# Side-chain changes in a minibinder against a Herbaspirillum DUF6471 protein

The starting design was a 66-residue, three-helix minibinder, modelled against a largely helical site on a DUF6471 domain-containing protein from Herbaspirillum. All structures and binding effects described here were computed, not measured.

Target sequence: MSESHSPWIGLTARIVRVVLARQDVSYAKLVSGLAELGYVDDEKPLAARVSMGRIRLSLLLQIMKVANCPVPLLWREALSAEDVSVTEQEQWEFRASRVIAAEMSQCPLATVDEVTHKLVALGAGHTEKTLANQIHSGEMFLPVFLRFAVILRSPSLALFVDYSELLDVAAMEMRANEVDGS

Starting binder: DDDDDDDDAAAAAVESRLFDALLSQAKAYGIEDDDEIYNRVESSLEVFRRNRGDPEFFEFIAGLLD

Modelled complex:
């Protein structure tokens, strides 16, 4: 229920910190690079957004682009996509939707209905209808995408966080929910 | 034997399926270092072993394998 106290937020912040640290990118450099991709923010608001887990998958992709970060193999084709008829922001949301689609394609049993049902079970904090819309649009926040990766048994984030750490957080959240409910 | 033996067998079966699923997925995603794959899969199995006594977690994992 309480996304603001979720351990997934801590993992979200760590993933961004790992990306920046490994590529030796300061927040000042990040802000400058993001502005070139059409995302305008200042250092302090951006750092706060990261620490609170209020970043979309599309923003993570932009951060990885600015940092010149190696990308998961499965995402390379999705990130190469360009549609000259859309805005820069729409371009990155489109790429996020293609990343999600690529992840779904690697798990033939992963129907949208089954995935959204399991996302709710992991405390995503949205309705199944809203989550389905996020899967199709690419407008998914990174804490939700981490749950998505657990459900799909995806190793794509292995450069930043091991699947075992994602699974540990899922187990931790399930224990926390049981205590709240009793 | 009693219900404890059946629970251990069920847990062992889920662990074996989890191993197979995670190994297969890592290879399909193109991770090339076999030692790295094995170590990462084993780390995930350790998380499962540590938490399999939680019925909600156990059923969630089993559901991922169906």
């Amino acid at each position: 229920m309480s996304e603001s106290h979720s351990p997934w937020i801590g993992l979200t912040a760590r993933i961004v910190r790992v990306v920046l640290a490994r590529q030796d990118v300061s927040y000042a450099k990040l802000v400058s690079g993001l502005a070139e991709l059409g995302y305008v923010d200042d250092e302090k608001p951006l750092a706060a957004r990261v620490s609170m887990g209020r970043i979309r998958l599309s923003l993570l992709l932009q951060i990885m682009k600015v940092a010149n970060c190696p990308v998961p193999l499965l995402w390379r084709e999705a990130l190469s996509a360009e549609d000259v008829s859309v805005t820069e922001q729409e371009q990155w949301e489109f790429r996020a939707s293609r990343v999600i689609a690529a992840e779904m394609s690697q798990c033939p049993l992963a129907t949208v209905d089954e995935v959204t049902h399991k996302l709710v079970a992991l405390g995503a904090g949205h309705t199944e209808k809203t989550l389905a819309n996020q899967i199709h649009s690419g407008e998914m926040f990174l804490p939700v995408f981490l749950r998505f990766a657990v459900i799909l048994r995806s190793p794509s984030l292995a450069l930043f966080v091991d699947y075992s750490e994602l699974l540990d957080v899922a187990a931790m959240e399930m224990r926390a929910n049981e205590v709240d409910g009793s | 034997d009693d219900d404890d033996d059946d629970d251990d067998a069920a847990a062992a079966a889920v662990e074996s399926r989890l191993f197979d699923a995670l190994l297969s997925q890592a290879k399909a995603y193109g991770i090339e270092d076999d030692d790295e794959i094995y170590n990462r899969v084993e780390s995930s199995l350790e998380v499962f072993r540590r938490n399999r006594g939680d019925p909600e977690f156990f059923e969630f994992i089993a559901g991922l394998l169906d």

Binder helix 1 lay against the target's loop around Arg153 and Pro155. Helix 2 ran along the target's Ser164 to Arg175 and formed salt bridges with its Asp162 and Asp168. Helix 3 presented Phe57, Phe60 and Leu64 to a mostly nonpolar target patch including Ile151, Leu167 and Met174. This design was the initial lead, and each mutant was built from and compared with the current lead.

## Leu22→Ser and Arg40→His

The Leu22→Ser, Arg40→His mutant was predicted to bind much worse. Leu22 in helix 1 had rested against the target's Arg153 and Tyr163, whereas the small, polar serine made no lasting contact. In helix 2, histidine gave up arginine's salt bridge to target Asp162 and only grazed target Tyr163. Either loss could have mattered.

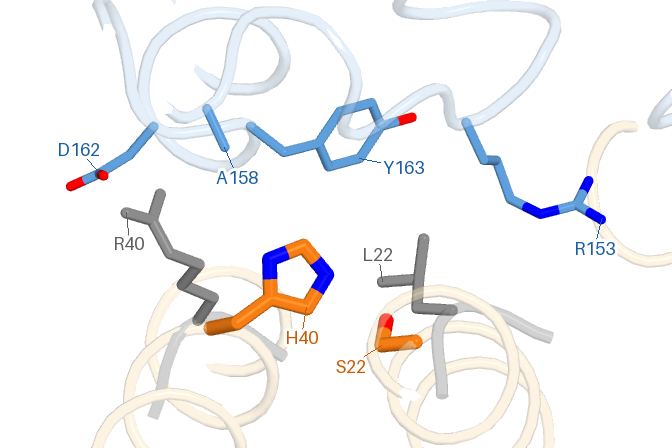
Arg40→His and Leu22→Ser near target Arg153, Asp162 and Tyr163, with old side chains gray, new ones orange and target residues blue. Only one of the repeated predictions is pictured each time, with dashes for its possible hydrogen bonds; the text goes by what most predictions agree on, which may be fewer bonds.

## Ser43→Gly and Glu56→Ala

The binder bearing Ser43→Gly and Glu56→Ala was computed to engage the target about as tightly as the current lead, which was retained. Position 43 in helix 2 made only marginal contact before and after. In helix 3, alanine removed a negative charge near target Glu178 but also most of the packing there, effects that may have cancelled.

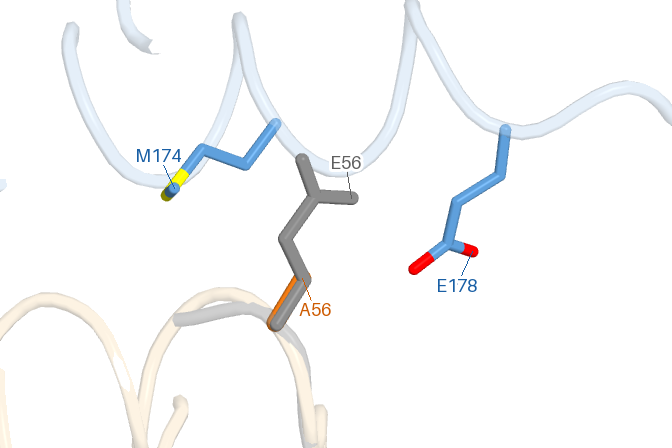
Glu56→Ala beside target Met174 and Glu178.

## Asn51→Phe and Asp54→Val

Once Asn51→Phe and Asp54→Val were introduced, the predicted interaction strengthened, and this mutant became the lead. At the end of helix 2, Phe51 traded a hydrogen bond to target Arg175 for packing across the target's Ala171, Met172 and Arg175. In the following loop, Val54 removed a like charge near target Glu178 and leaned on the same arginine. Binder Glu56 also lost its close approach to that glutamate. More nonpolar contact and less repulsion probably both helped.

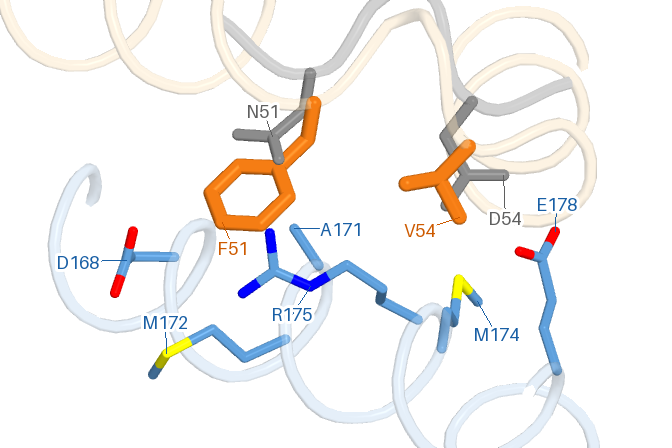
Asn51→Phe and Asp54→Val near target Ala171, Met172, Arg175 and Glu178.

## Val47→Gly and Arg50→Tyr

With Val47→Gly and Arg50→Tyr, the binder was a far weaker predicted hit, with no reliable pose. In helix 2, Val47 had sat against the target's Ser164, Leu167 and Asp168, and Arg50 had paired with that aspartate. Glycine offers no side chain and destabilizes helices, while tyrosine cannot form a salt bridge.

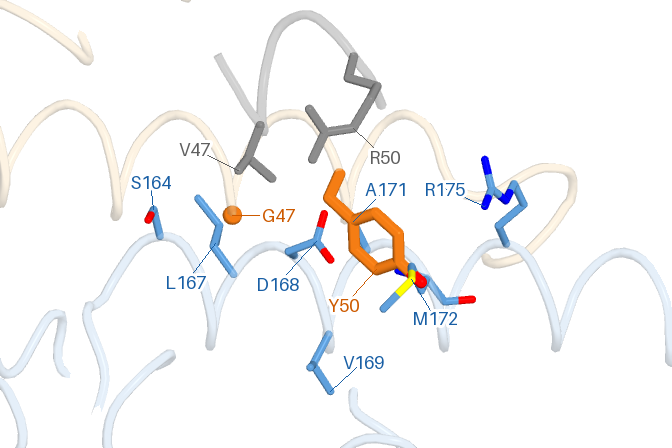
Val47→Gly and Arg50→Tyr, superimposed on the earlier pose, near target Ser164, Leu167 and Asp168.

## Gln25→Ala and Ser43→Phe

The Gln25→Ala, Ser43→Phe mutant was expected to bind much worse and could not be placed with confidence. Gln25 in helix 1 had hydrogen-bonded to the backbone of target Leu152, which an alanine side chain cannot do. A rigid ring at position 43 may also have crowded the target's Asp162 and Ser164.

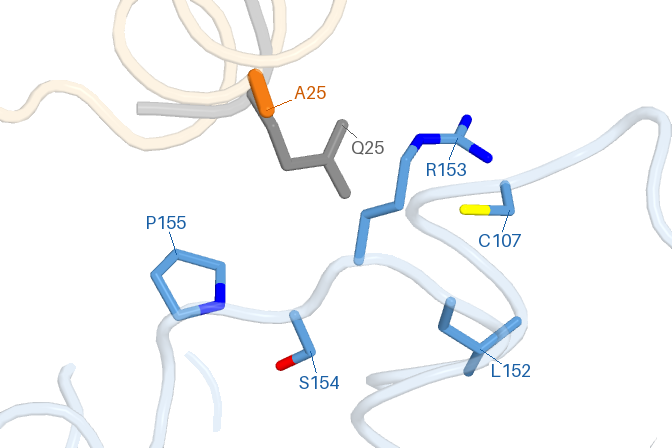
Gln25→Ala, superimposed on the earlier pose, near target Leu152 and Arg153.

## Ser43→Arg, Arg50→Met and Phe60→Leu

The binder bearing Ser43→Arg, Arg50→Met and Phe60→Leu was modelled as engaging far less tightly, in an uncertain orientation. Position 43 had contributed little, but methionine removed the charge facing target Asp168. Phe60 had nestled among the target's Leu122, Val150, Ile151 and Met174, a hollow that leucine might underfill.

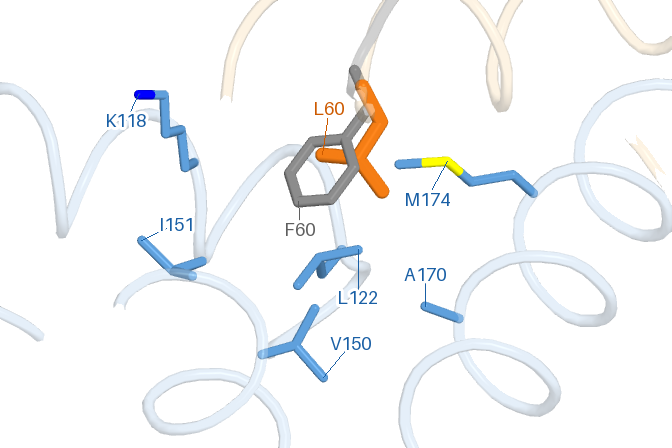
Phe60→Leu, superimposed on the earlier pose, among target Leu122, Val150, Ile151 and Met174.

## Ser43→Arg and Val47→Ile

After Ser43→Arg and Val47→Ile, the predicted interaction was essentially unaltered, and the lead stood. Arg43 gained a salt bridge to target Asp162, and Ile47 kept valine's partners, but binder Phe57 lost contact with target Leu167. Since Arg43 was tolerated here, the preceding mutant's decline more likely involved position 50 or 60.

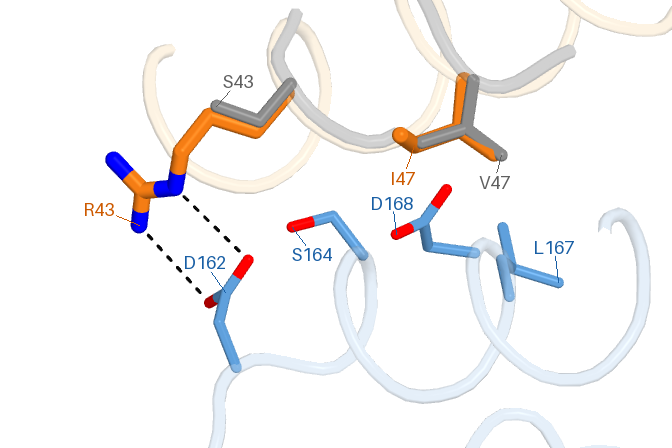
Val47→Ile and Ser43→Arg near target Asp162, Ser164, Leu167 and Asp168.

## Phe51→Leu and Glu56→Asp

With Phe51→Leu and Glu56→Asp, the binder was a much weaker computed hit, lacking a dependable pose. Leucine offered less surface to the target's Ala171, Met172 and Arg175, and aspartate might fall short of target Met174, which Glu56 had touched. Earlier designs had docked with Asn51 or Ala56, however, so lost packing did not fully explain the drop.

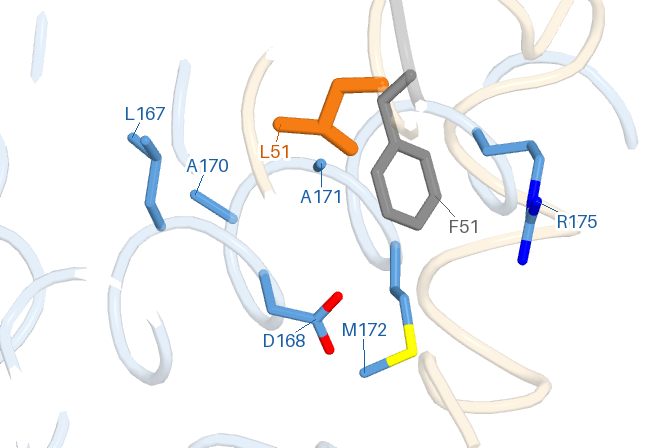
Phe51→Leu, superimposed on the earlier pose, near target Ala171, Met172 and Arg175.

## Glu56→Met and Phe57→Leu

The Glu56→Met, Phe57→Leu mutant was predicted to bind much worse, and its placement was doubtful. Methionine should be chemically compatible with neighboring target Met174. Suspicion therefore fell more on losing the Phe57 ring, which had spanned the target's Leu167, Ala171 and Met174.

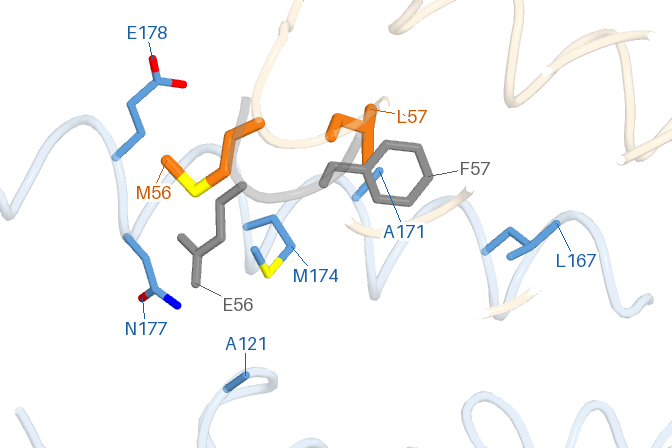
Phe57→Leu and Glu56→Met near target Leu167, Ala171, Met174 and Glu178.

## Ser44→Thr, Val54→Lys and Phe60→Ile

The binder bearing Ser44→Thr, Val54→Lys and Phe60→Ile was expected to engage far less tightly and had no well-defined pose. Threonine added a branch where helix 2 met target Ser164, lysine put positive charge where valine had touched target Arg175, and isoleucine removed the ring from the nonpolar hollow. Any of these could have been responsible.

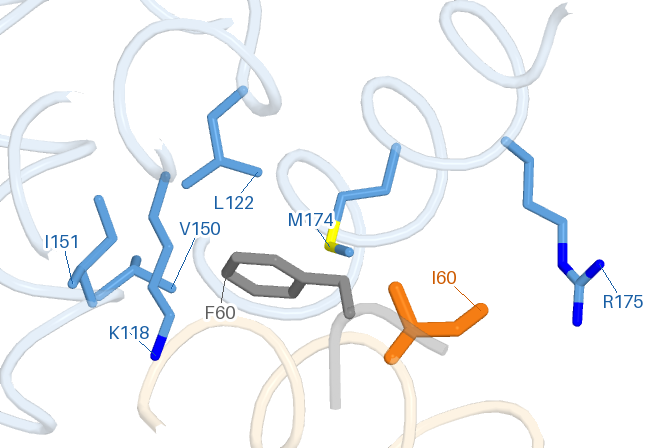
Phe60→Ile among target Leu122, Val150, Ile151 and Met174.

## Tyr29→Arg and Ser44→Asn

Once Tyr29→Arg and Ser44→Asn were introduced, the predicted interaction weakened sharply, leaving no trustworthy pose. Tyr29 in helix 1 had covered the target's Leu74, Gln106, Ser154 and Pro155 and hydrogen-bonded to its Glu103. Flexible, charged arginine was probably a poor substitute for that ring, although asparagine may also have crowded target Ser164.

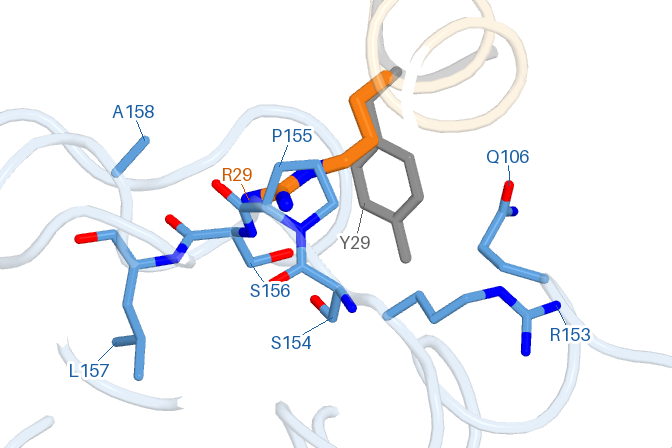
Tyr29→Arg, superimposed on the earlier pose, near target Gln106, Ser154 and Pro155.

## Arg50→Glu and Phe57→Leu

With Arg50→Glu and Phe57→Leu, the binder was a far weaker predicted hit and did not dock convincingly. Glutamate would turn attraction to target Asp168 into repulsion, and leucine again reduced the side chain facing target Leu167 and Met174. Their separate effects remained unknown.

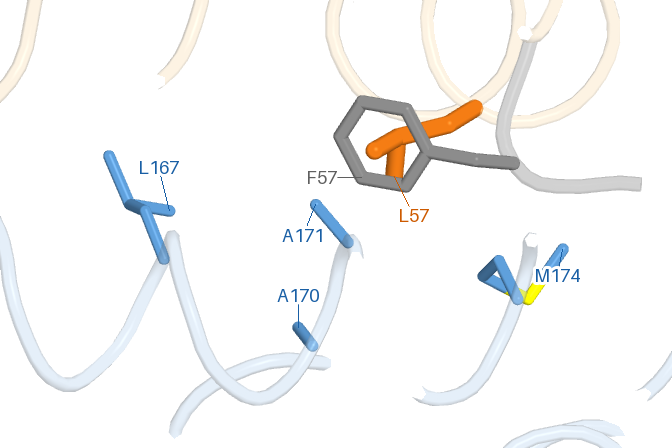
Phe57→Leu near target Leu167, Ala171 and Met174.

## Pro55→Arg and Leu64→Ile

The Pro55→Arg, Leu64→Ile mutant was computed to bind much worse, with its position unresolved. Pro55, at the start of helix 3, had touched target Glu178. Leu64 had lain against the target's Lys118 and Ile151, its backbone hydrogen-bonded to target Arg153. Losing proline's rigidity or adding a β-branch may have disturbed either end of the helix.

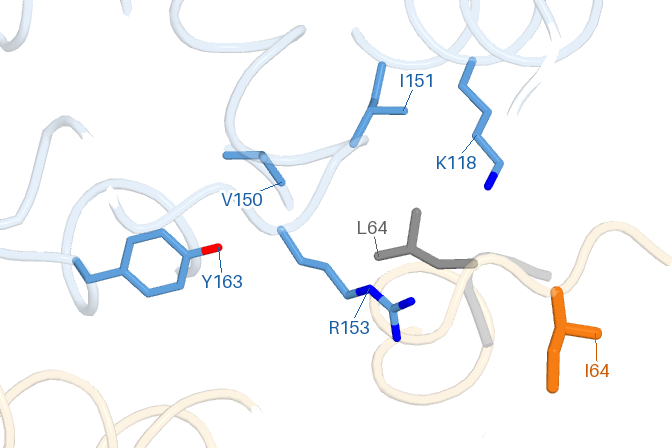
Leu64→Ile near target Lys118, Ile151 and Arg153.

## Ala21→Ser, Glu59→Arg and Gly63→Ser

The binder bearing Ala21→Ser, Glu59→Arg and Gly63→Ser was predicted to engage more tightly and became the lead. In helix 1, Ser21 turned a glancing contact with target Arg153 into a hydrogen bond. In helix 3, the Ser63 backbone bonded to target Lys118, which glycine had only brushed in the preceding lead. Position 59 made no persistent contact either way, and binder Glu56 again approached target Glu178. The added hydrogen bonds plausibly accounted for the gain.

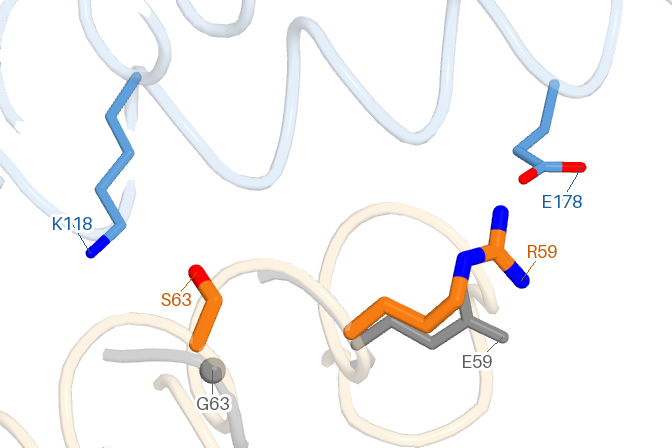
Gly63→Ser and Glu59→Arg with target Lys118 and Glu178.

## Tyr29→Phe and Arg40→Tyr

After Tyr29→Phe and Arg40→Tyr, the modelled interaction strengthened, and both changes were carried forward. Phe29 kept tyrosine's packing without its hydrogen bonds to target Glu103 and Ser154, suggesting that the ring mattered more than the hydroxyl. Tyr40 exchanged the salt bridge to target Asp162 for a hydrogen bond to the target's Arg153 backbone and packing on its Pro155 and Tyr163. That bridge was thus replaceable. Elsewhere, binder Ser43 gained a hydrogen bond to target Ser164, while Ser63 lost its bond to target Lys118.

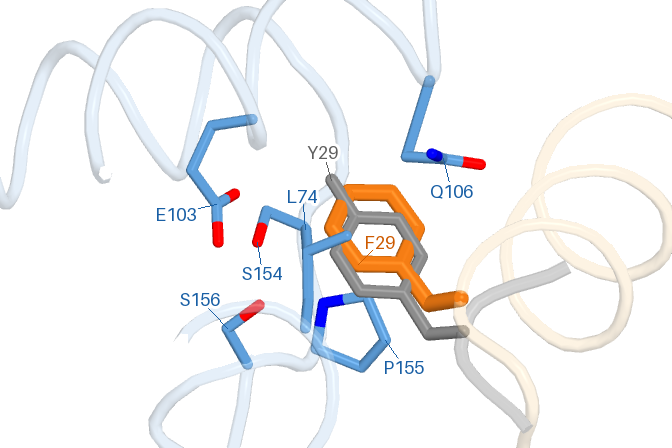
Tyr29→Phe near target Leu74, Glu103, Gln106 and Pro155.

## Arg17→Ala, Glu36→Ala and Glu56→Ala

With Arg17→Ala, Glu36→Ala and Glu56→Ala, the binder was a comparable predicted hit, so the lead was kept. Positions 17 and 36, in helices 1 and 2, stayed out of regular contact. Ala56 swapped packing on target Met174 for packing and a backbone hydrogen bond with target Glu178. New contacts from binder Pro55 and Leu64 brought no evident benefit.

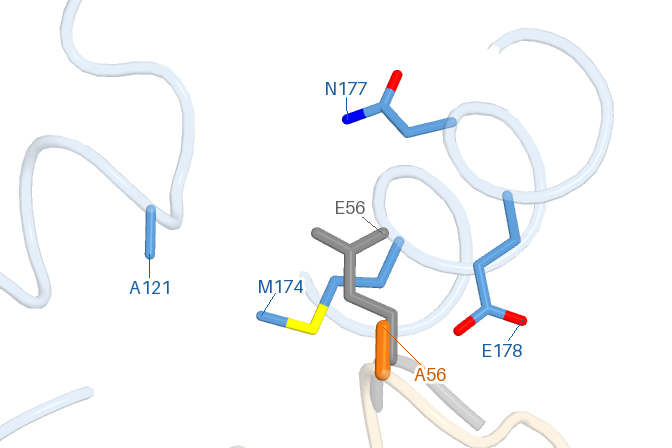
Glu56→Ala near target Met174 and Glu178.

## Ser21→Asp and Phe51→Trp

The Ser21→Asp, Phe51→Trp mutant was predicted to bind about the same and was not adopted. Asp21 formed a salt bridge with target Arg153, while binder Leu64 exchanged its backbone hydrogen bond to that residue for packing. Trp51 kept phenylalanine's partners and added a hydrogen bond to target Asp168. The cost of stripping water from polar groups may have offset these gains.

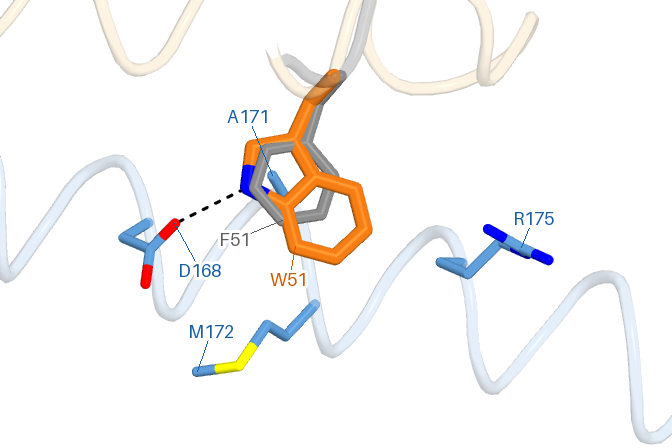
Phe51→Trp near target Asp168, Ala171, Met172 and Arg175.

## The resulting design

The best design carried Ala21→Ser, Tyr29→Phe, Arg40→Tyr, Asn51→Phe, Asp54→Val, Glu59→Arg and Gly63→Ser. It was predicted to bind far better than the start, with a confidently modelled interface.

Final binder: DDDDDDDDAAAAAVESRLFDSLLSQAKAFGIEDDDEIYNYVESSLEVFRRFRGVPEFFRFIASLLD

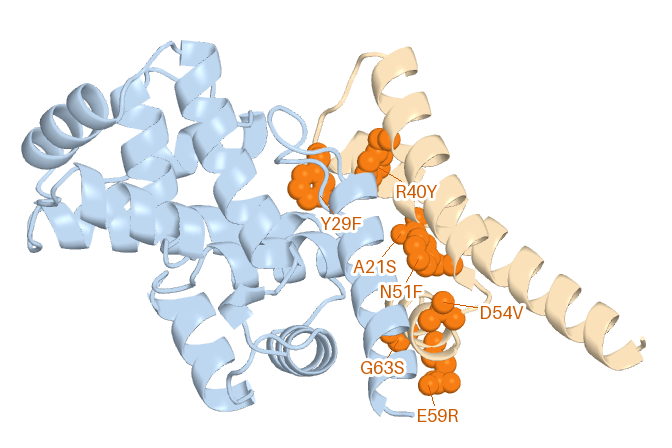
The final complex, with the target pale blue, the binder pale orange and side chains that differ from the start as orange spheres.

## What this target wants

Because changes came in groups, individual preferences remained inferences. The predictions favored a nonpolar core of binder Val47 or Ile47, Phe57, Phe60 and Leu64 against the target's Ile151, Leu167 and Met174 patch. They also favored Phe51 or Trp51, with Val54, over the target's Ala171 to Arg175, and rings at binder positions 29 and 40 against target Pro155. Around this packing they favored Ser21 or Asp21 and Leu22 at target Arg153, Gln25 at the target's Leu152 backbone, a small Ser44, and Arg50 opposite target Asp168.

Binder positions 17, 36, 43 and 56 tolerated some variation, and extra salt bridges did not reliably help. The predictions argued against replacing interface rings with leucine, isoleucine or arginine, stripping back positions 22, 25 or 47, removing the positive charge at 50, or placing a charge at 54.